Nanobody substitutions against an ESX-1 secretion-associated protein

The target is an ESX-1 secretion-associated protein from Nocardiopsaceae.

Target sequence: MSVWDLKPEQISGVLTTVSGHIGDEERTEGLSLHSKTLEDALDEANTAASSGPIGMALQSFSEHCFGLIGDMVDRGSSAVTGAGDATAHYVNGNLEMAAEAQSNAGTVAEG

Starting nanobody, numbered sequentially along the chain: QVQLAESGGGLVQPGGSLRLSCSASGGLFFLYIMGWYRQAPGKQRELVASIFLYLGGRTNYADSVKGRFTISRDNVEKRVYLEMNNLKPEDTAVYYCNARLGSREYWGQGTQVTVSS

The two are predicted to dock like this:
């Protein structure tokens, strides 16, 4: 498979989509938004219960859920960064090889 | 990737006060559990205070600092603070900011607090 079968713009589009599923500090989409919804619901449940034992159980459940969300965000963000870096190196390497090939072709034929 | 930077340490007399600050960058601030640990020479690192940046900002304190230290946060500036009042010589230590995101922990470089006449 040739290097030109990998299309950086398609890769960038996928990375943008995955980043949207993670979300951002504004909490308007993705896991950022869903974590806000969950947090609000847990806060409401704790307030409504007004109970020490139930409050402790809700805290334990919440710590578990937010731990999982944190892991997903950490791993997702790392994957996006890593793929972006790899794509950039791939593109730069291809540009260097193309420039070298063109330089060599320029000494042989001018059409 | 989370990066933490502490500031606010220094030399203070017994009974004095200091405020430590920790800025966090990377990741999503509202998902962290953040805290302060300290380590005195020849001793093990110990938790001083912690705060959940979710679920209403629940806090925990070591018994030795309850009533004297207060942990707080600023969600806009993405900072966590430790207000230390009525400082004692035994509070002398390097204070480290800590952040937990999921199963990973991140540490600052530490800031020295010295309580001495």
């Amino acid at each position: 498979m040739s290097v030109w079968d990998l299309k950086p713009e398609q890769i960038s589009g996928v990375l943008t989509t995955v980043s949207g599923h993670i979300g951002d500090e504004e909490r308007t989409e993705g896991l950022s938004l869903h974590s806000k919804t969950l947090e609000d619901a847990l806060d409401e449940a704790n307030t409504a219960a007004s109970s020490g034992p139930i409050g402790m159980a809700l805290q334990s459940f919440s710590e578990h859920c937010f731990g999982l969300i944190g892991d997903m965000v950490d791993r997702g963000s790392s994957a996006v960064t890593g793929a972006g870096d790899a794509t950039a190196h791939y593109v730069n390497g291809n540009l260097e090889m193309a420039a070298e090939a063109q330089s060599n072709a320029g000494t042989v034929a001018e059409g | 990737q989370v990066q933490l930077a502490e500031s606010g340490g220094g030399l203070v007399q017994p009974g004095g006060s200091l405020r430590l600050s920790c800025s966090a960058s990377g990741g999503l601030f509202f998902l962290y559990i953040m805290g302060w640990y300290r380590q005195a020479p020849g001793k093990q690192r110990e938790l001083v205070a912690s705060i959940f940046l979710y679920l209403g900002g629940r806090t925990n304190y070591a018994d030795s600092v309850k009533g004297r230290f207060t942990i707080s946060r600023d969600n806009v500036e993405k900072r966590v603070y430790l207000e230390m009042n009525n400082l004692k010589p035994e509070d002398t230590a390097v204070y480290y900011c800590n952040a937990r995101l999921g199963s990973r922990e991140y540490w600052g470089q530490g800031t020295q607090v010295t309580v001495s006449s």

All structures here are computer models, and the binding effects are predicted from them rather than measured.

Round 1. Carrying G to R at position 27, F to Y at position 30 and R to I at position 58, the nanobody forms a complex predicted to be less stable than the baseline, here the starting design. Originally, its CDR1 residue G27 grazes target E25, F30 rests on target E25, R27 and S32, and R58 in CDR2 lies against target Q59. The variant cannot be placed reliably, so contacts offer no explanation.

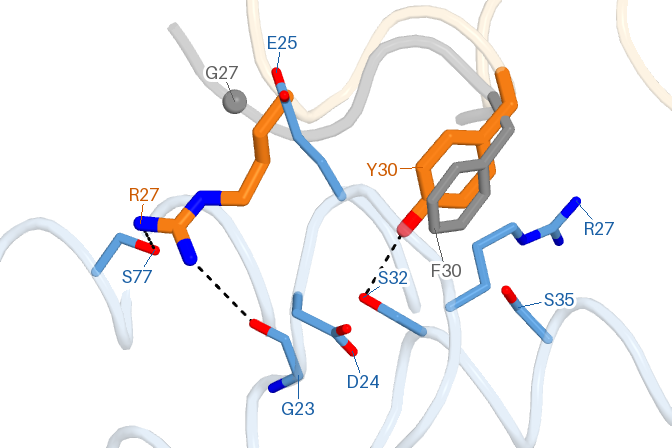
F to Y at position 30 and G to R at position 27, with old side chains gray, new ones orange and target residues, including E25, R27 and S32, blue. Dashes in these pictures mark polar contacts in a single prediction; a bond that most other predictions lack is treated as absent in the text.

Round 2. Against the baseline, the CDR2 combination of F to Y at position 52, L to D at position 53 and R to S at position 58 likely loses on predicted binding. Y52 trades packing on target E63 for a hydrogen bond to target Q59, which the short S58 no longer reaches. D53 brings an acid near target E39, plausibly an unfavorable pairing. The starting design stays.

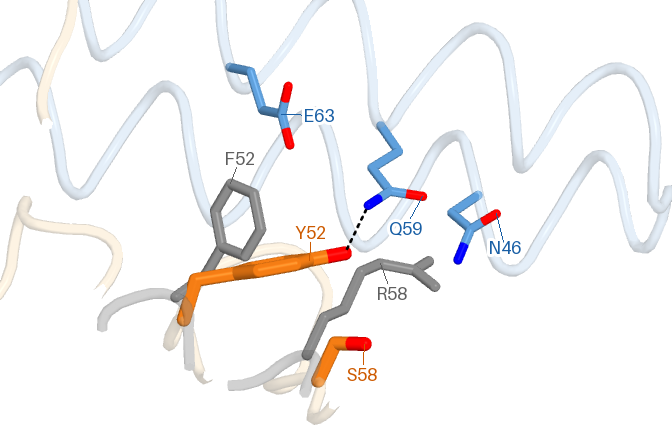
F to Y at position 52 and R to S at position 58, with target N46, Q59 and E63.

Round 3. Under G to R at position 27, F to Y at position 30 and L to N at position 53, predicted affinity goes up. The pose shifts: binder R27 hydrogen bonds to target S77, Y30 leans on target R27, and N53 skims target R27 and E39. The backbone hydrogen bond to target E25 passes from binder F29 to L28. Both CDR1 substitutions also appear in round 1, so the choices at positions 53 and 58 seem to matter. All three enter the baseline.

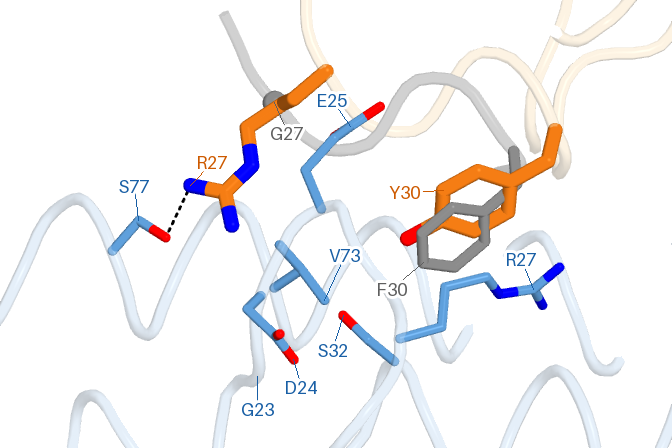
F to Y at position 30 and G to R at position 27, with target E25, R27 and S77.

Round 4. Where N to Y at position 53 and R to Q at position 104 are made, modelled affinity slips. Y53 gains packing against target E39, but in CDR3, Q104 gives up arginine's salt bridges to target D71 and D74. It still touches that D74 and bonds to the backbone of target G70, yet a neutral amide may suit this acidic patch less well. Neither is kept.

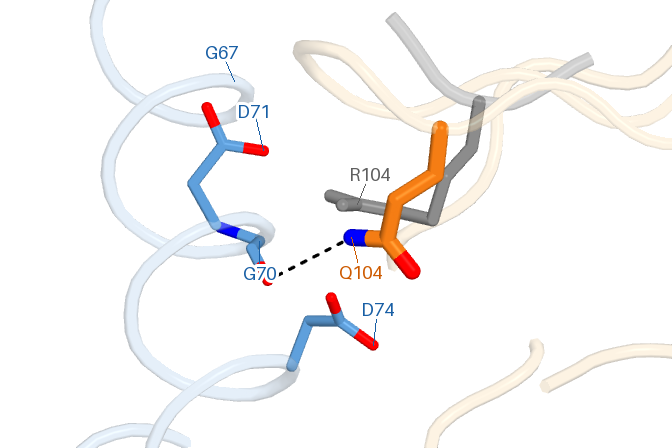
R to Q at position 104, with target G70, D71 and D74.

Round 5. With Y to R at position 30 and G to N at position 102, predicted binding goes down sharply. Binder R30 still lies against target R27, now putting two positive charges together. That repulsion is a plausible cause, though N102 also adds a side chain against target G67, where glycine may have let CDR3 fit more easily. The baseline stands.

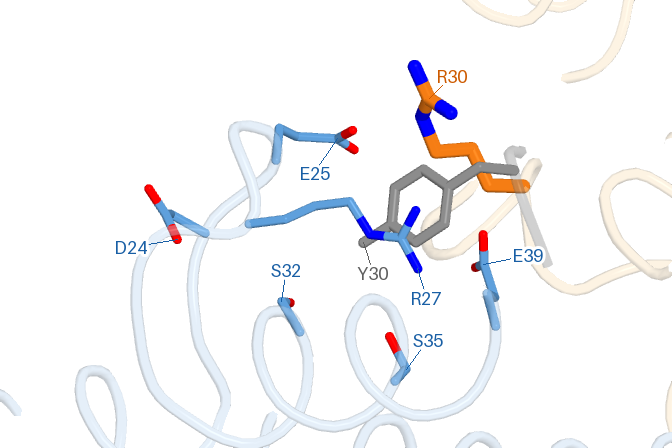
Y to R at position 30, with target E25, R27 and S32.

Round 6. Here is the call for F to Y at position 52 and L to G at position 55: predicted binding is far down. Y52 adds hydrogen bonds to target Q59 and E63. However, binder L55 had nestled among target L42, N46, L58 and Q59 with a backbone hydrogen bond to target D43, and glycine merely brushes that aspartate. Losing the leucine's packing probably outweighs the new bonds, and both substitutions are dropped.

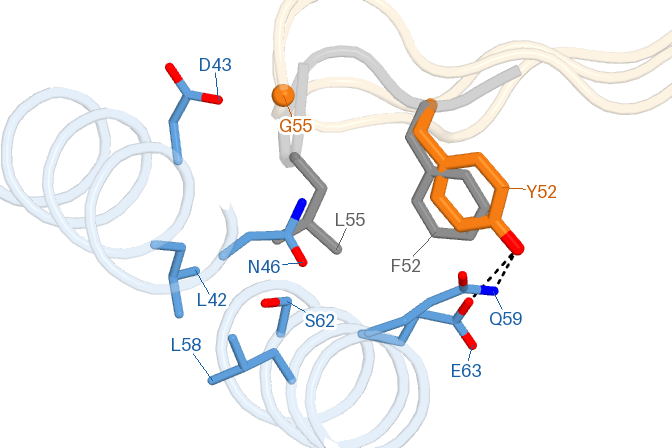
L to G at position 55 and F to Y at position 52, with target L42, D43, L58, Q59 and E63.

Round 7. Carrying L to D at position 31 and L to F at position 101, the modelled complex appears far less stable than the baseline. Both leucines had contacted target F66, with L101 also lying over target G67 and G70. No dependable pose emerges, so it is only an inference that a charge or a bulky ring fits this nonpolar patch poorly. Both leucines stay.

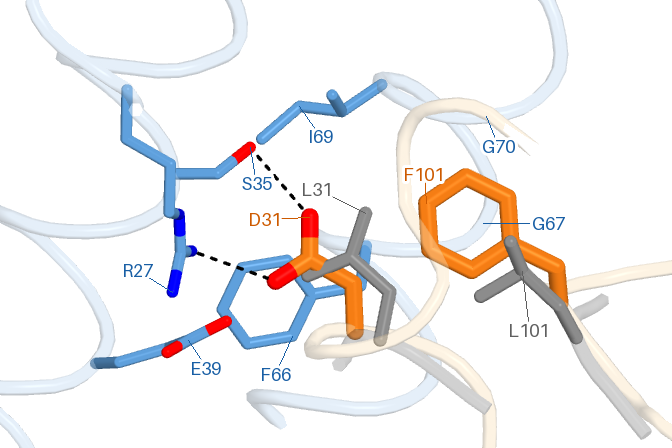
L to D at position 31 and L to F at position 101, with target F66, G67 and G70.

Round 8. Against the baseline, R to T at position 27 with Y to W at position 54 likely ties on predicted binding. T27 loses the hydrogen bond to target S77, while W54 keeps tyrosine's packing on target E39, S62 and F66 and adds a hydrogen bond to that serine. The effects may cancel, or both may be small. The baseline is unchanged.

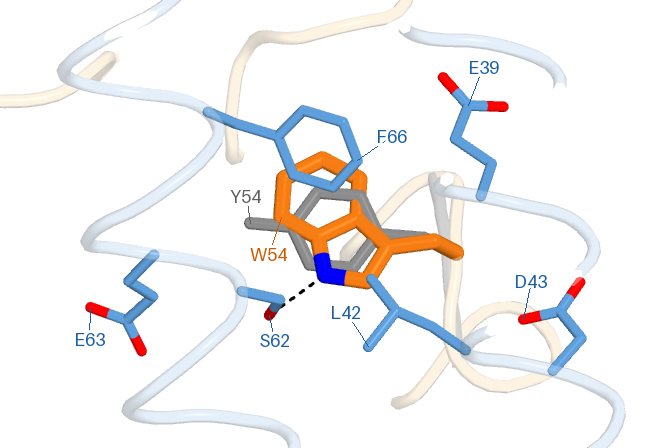
Y to W at position 54, with target E39, S62 and F66.

Round 9. Under L to K at position 28 and R to H at position 58, computed affinity goes down steeply. K28 keeps the contacts with target E25 and V73 and even adds a salt bridge to target D74. H58, though, loses arginine's hydrogen bonds to target N46, Q59 and the target G55 backbone. That loss, or the cost of partly burying a lysine, could explain the drop. Neither is kept.

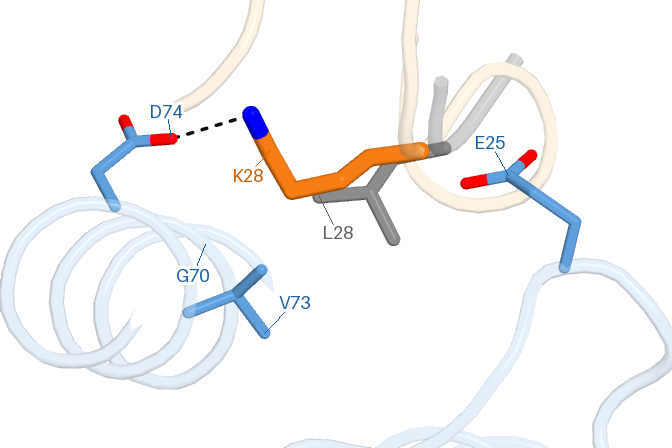
L to K at position 28, with target E25, V73 and D74.

Round 10. Where L to I at position 28, Y to F at position 54 and L to E at position 101 are made, expected affinity falls a long way. In a shifted pose, F54 touches more of the target, but I28 loses hold of target E25 and V73, and E101 leaves target F66, G67 and G70. Branching near the backbone at 28 and a charge facing nonpolar surface at 101 are both suspects. The baseline stands.

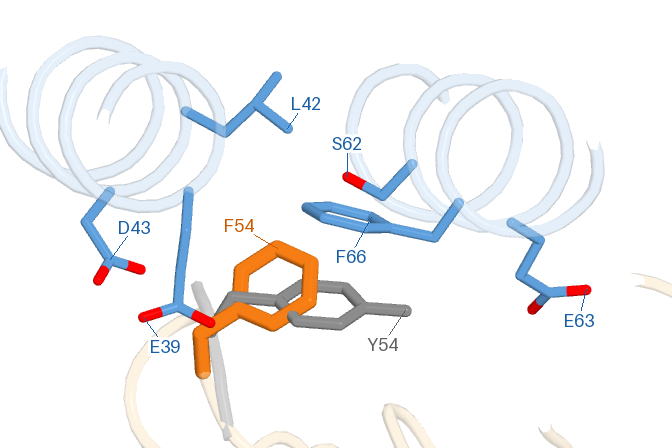
Y to F at position 54, with target E39, L42, D43, S62 and F66.

Round 11. With L to F at position 28 and E to N at position 105, predicted binding goes up. F28 retains the contacts with target E25 and V73 and extends its larger ring to target I22, G23 and D24. Nearby, binder Y30 gains a hydrogen bond to the target D24 backbone. Position 105 in CDR3 makes no stable contact either way, but removing an acid could help against this acidic target, so the ring cannot take sole credit. Both join the baseline.

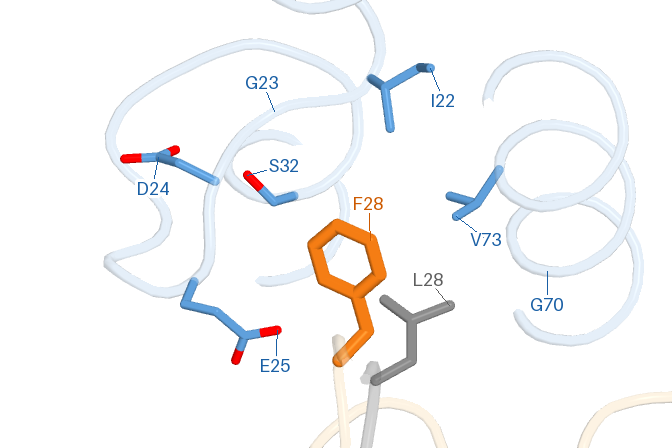
L to F at position 28, with target I22, G23, D24 and V73.

Round 12. Here is the call for L to I at position 31 and Y to I at position 54: modelled binding is down heavily. I31 keeps target F66 but loses target I69, while I54 exchanges target S62 for L42. Binder G56 also loses its backbone hydrogen bond to target D43. Both new side chains are hydrophobic, which suggests that shape matters here too. Both are discarded.

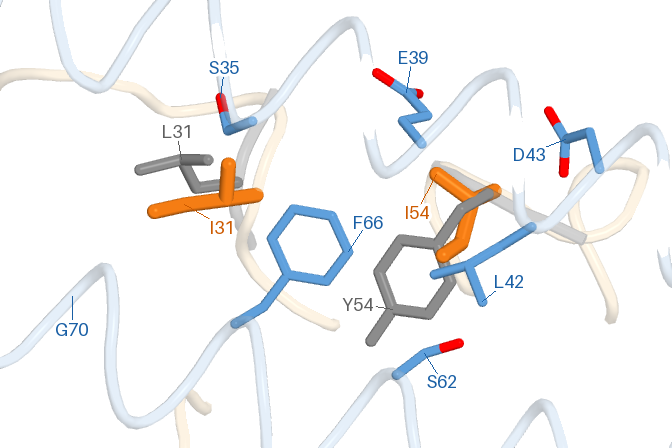
Y to I at position 54 and L to I at position 31, with target E39, L42, S62 and F66.

Round 13. Carrying F to N at position 52 and R to I at position 58, the modelled complex appears more stable than the baseline. N52 gives up packing on target Q59 and E63, and I58 replaces arginine's hydrogen bonds with packing on target Q59. These local changes do not explain the gain. Adjustments elsewhere might, as Y30 bonds to the target E25 backbone, Y54 reaches target E63, and L31 moves from target F66 and I69 to V73. Both substitutions are carried forward, so all three from round 1 are now present in a different context.

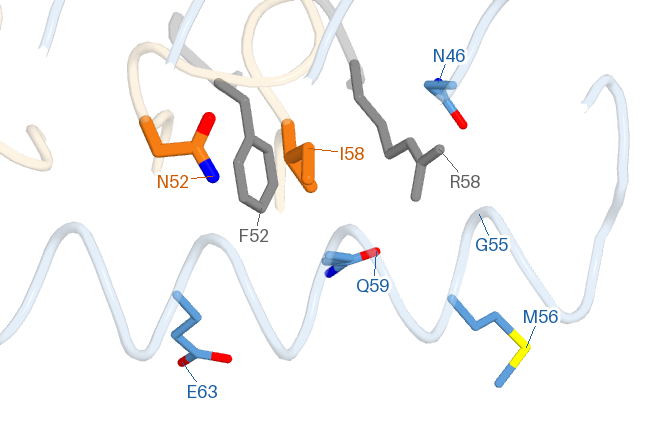
R to I at position 58 and F to N at position 52, with target N46, Q59 and E63.

Round 14. Against the baseline, I to M at position 58 with R to S at position 104 likely ties on computed binding. Methionine rests on target Q59 as isoleucine does. S104 replaces the salt bridge to target D74 with a hydrogen bond, and binder Y106 bonds to the same aspartate, perhaps making up for the lost charge. The baseline stays.

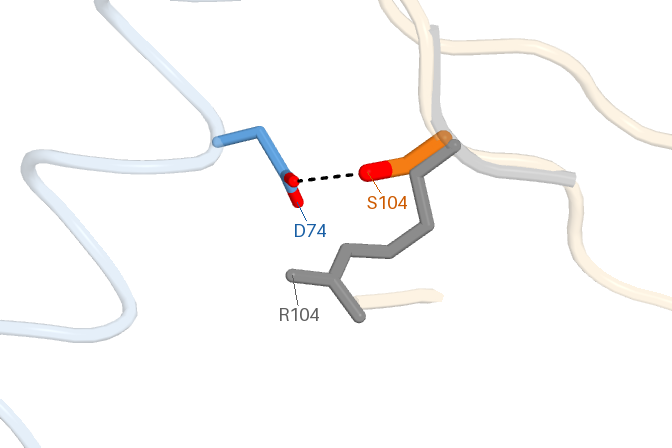
R to S at position 104, with target D74.

Round 15. Under Y to L at position 30 and Y to F at position 54, predicted affinity goes down. F54 preserves the packing on target S62, E63 and F66. L30 still meets target R27 but cannot supply tyrosine's hydrogen bonds to the backbone of target D24 and E25. That looks the likelier cause, although it is not tested alone. Both tyrosines stay.

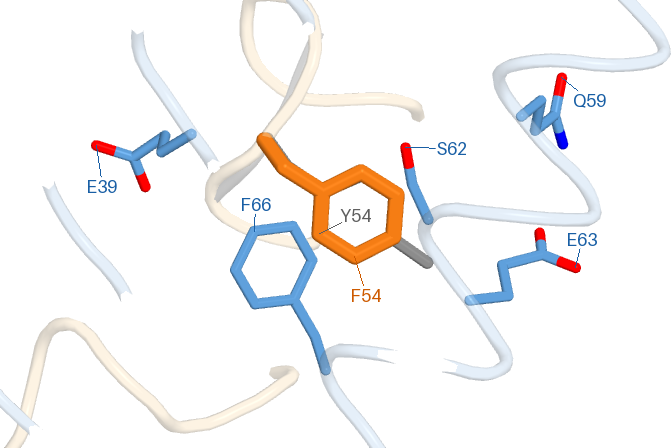
Y to F at position 54, with target S62, E63 and F66.

Round 16. Where R to N at position 27 and N to K at position 53 are made, modelled affinity slips. Binder position 27 only grazes the target before and after. K53 gains a salt bridge to target E39 but also approaches the positive target R27, and binder Y30 loses its bond to the target E25 backbone. These costs may exceed the gain, and neither substitution is kept.

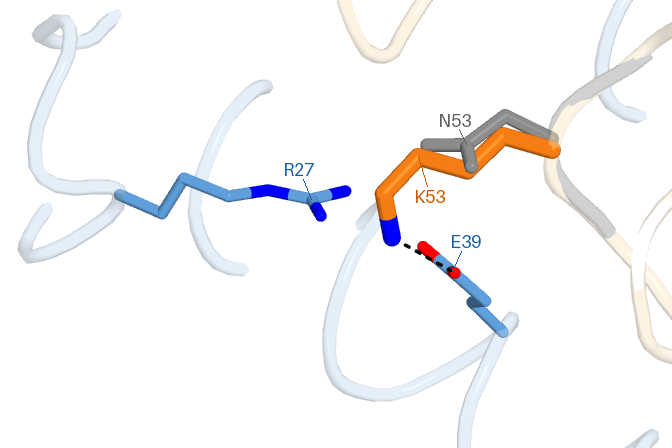
N to K at position 53, with target R27 and E39.

The best design overall comes from round 13 and is predicted to bind far better than the start. It differs by carrying R27, F28, Y30, N52, N53, I58 and N105.

Final sequence: QVQLAESGGGLVQPGGSLRLSCSASGRFFYLYIMGWYRQAPGKQRELVASINNYLGGITNYADSVKGRFTISRDNVEKRVYLEMNNLKPEDTAVYYCNARLGSRNYWGQGTQVTVSS

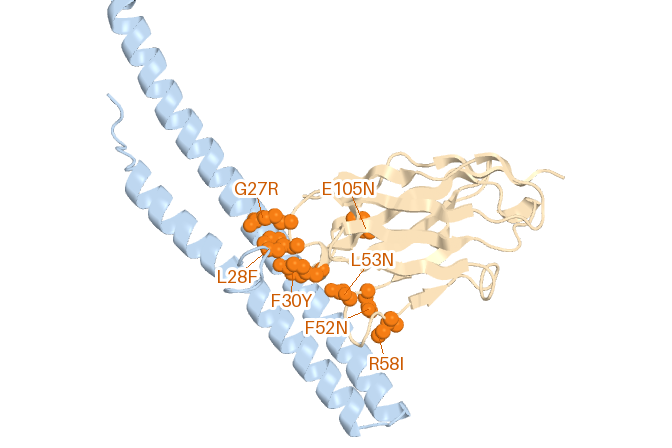
The whole final complex, with the target pale blue, the binder pale orange and side chains that differ from the start as orange spheres.

The predictions favor aromatic side chains in CDR1: phenylalanine at 28 to span target I22 through D24 and V73, and tyrosine at 30 to bond to the backbone of target D24 and E25. Framework K78 adds a salt bridge to that E25. In CDR2, they favor an aromatic at 54 against target S62 and F66, leucine at 55 among target L42, N46, L58 and Q59, and, alongside N52, isoleucine or methionine at 58 on target Q59. Leucines at 31 and 101 cover the helix around target G70 and V73, while S103 and a cation or suitably placed hydrogen bond donors around 104 engage target D71 and D74.

The predictions disfavor designs with a positive charge at 30 or 53 near target R27, an acid at 31 or 101, glycine at 55, or isoleucine at 28, 31 or 54. Every round changes several residues, so these preferences are inferred from combinations and may shift with the surrounding sequence.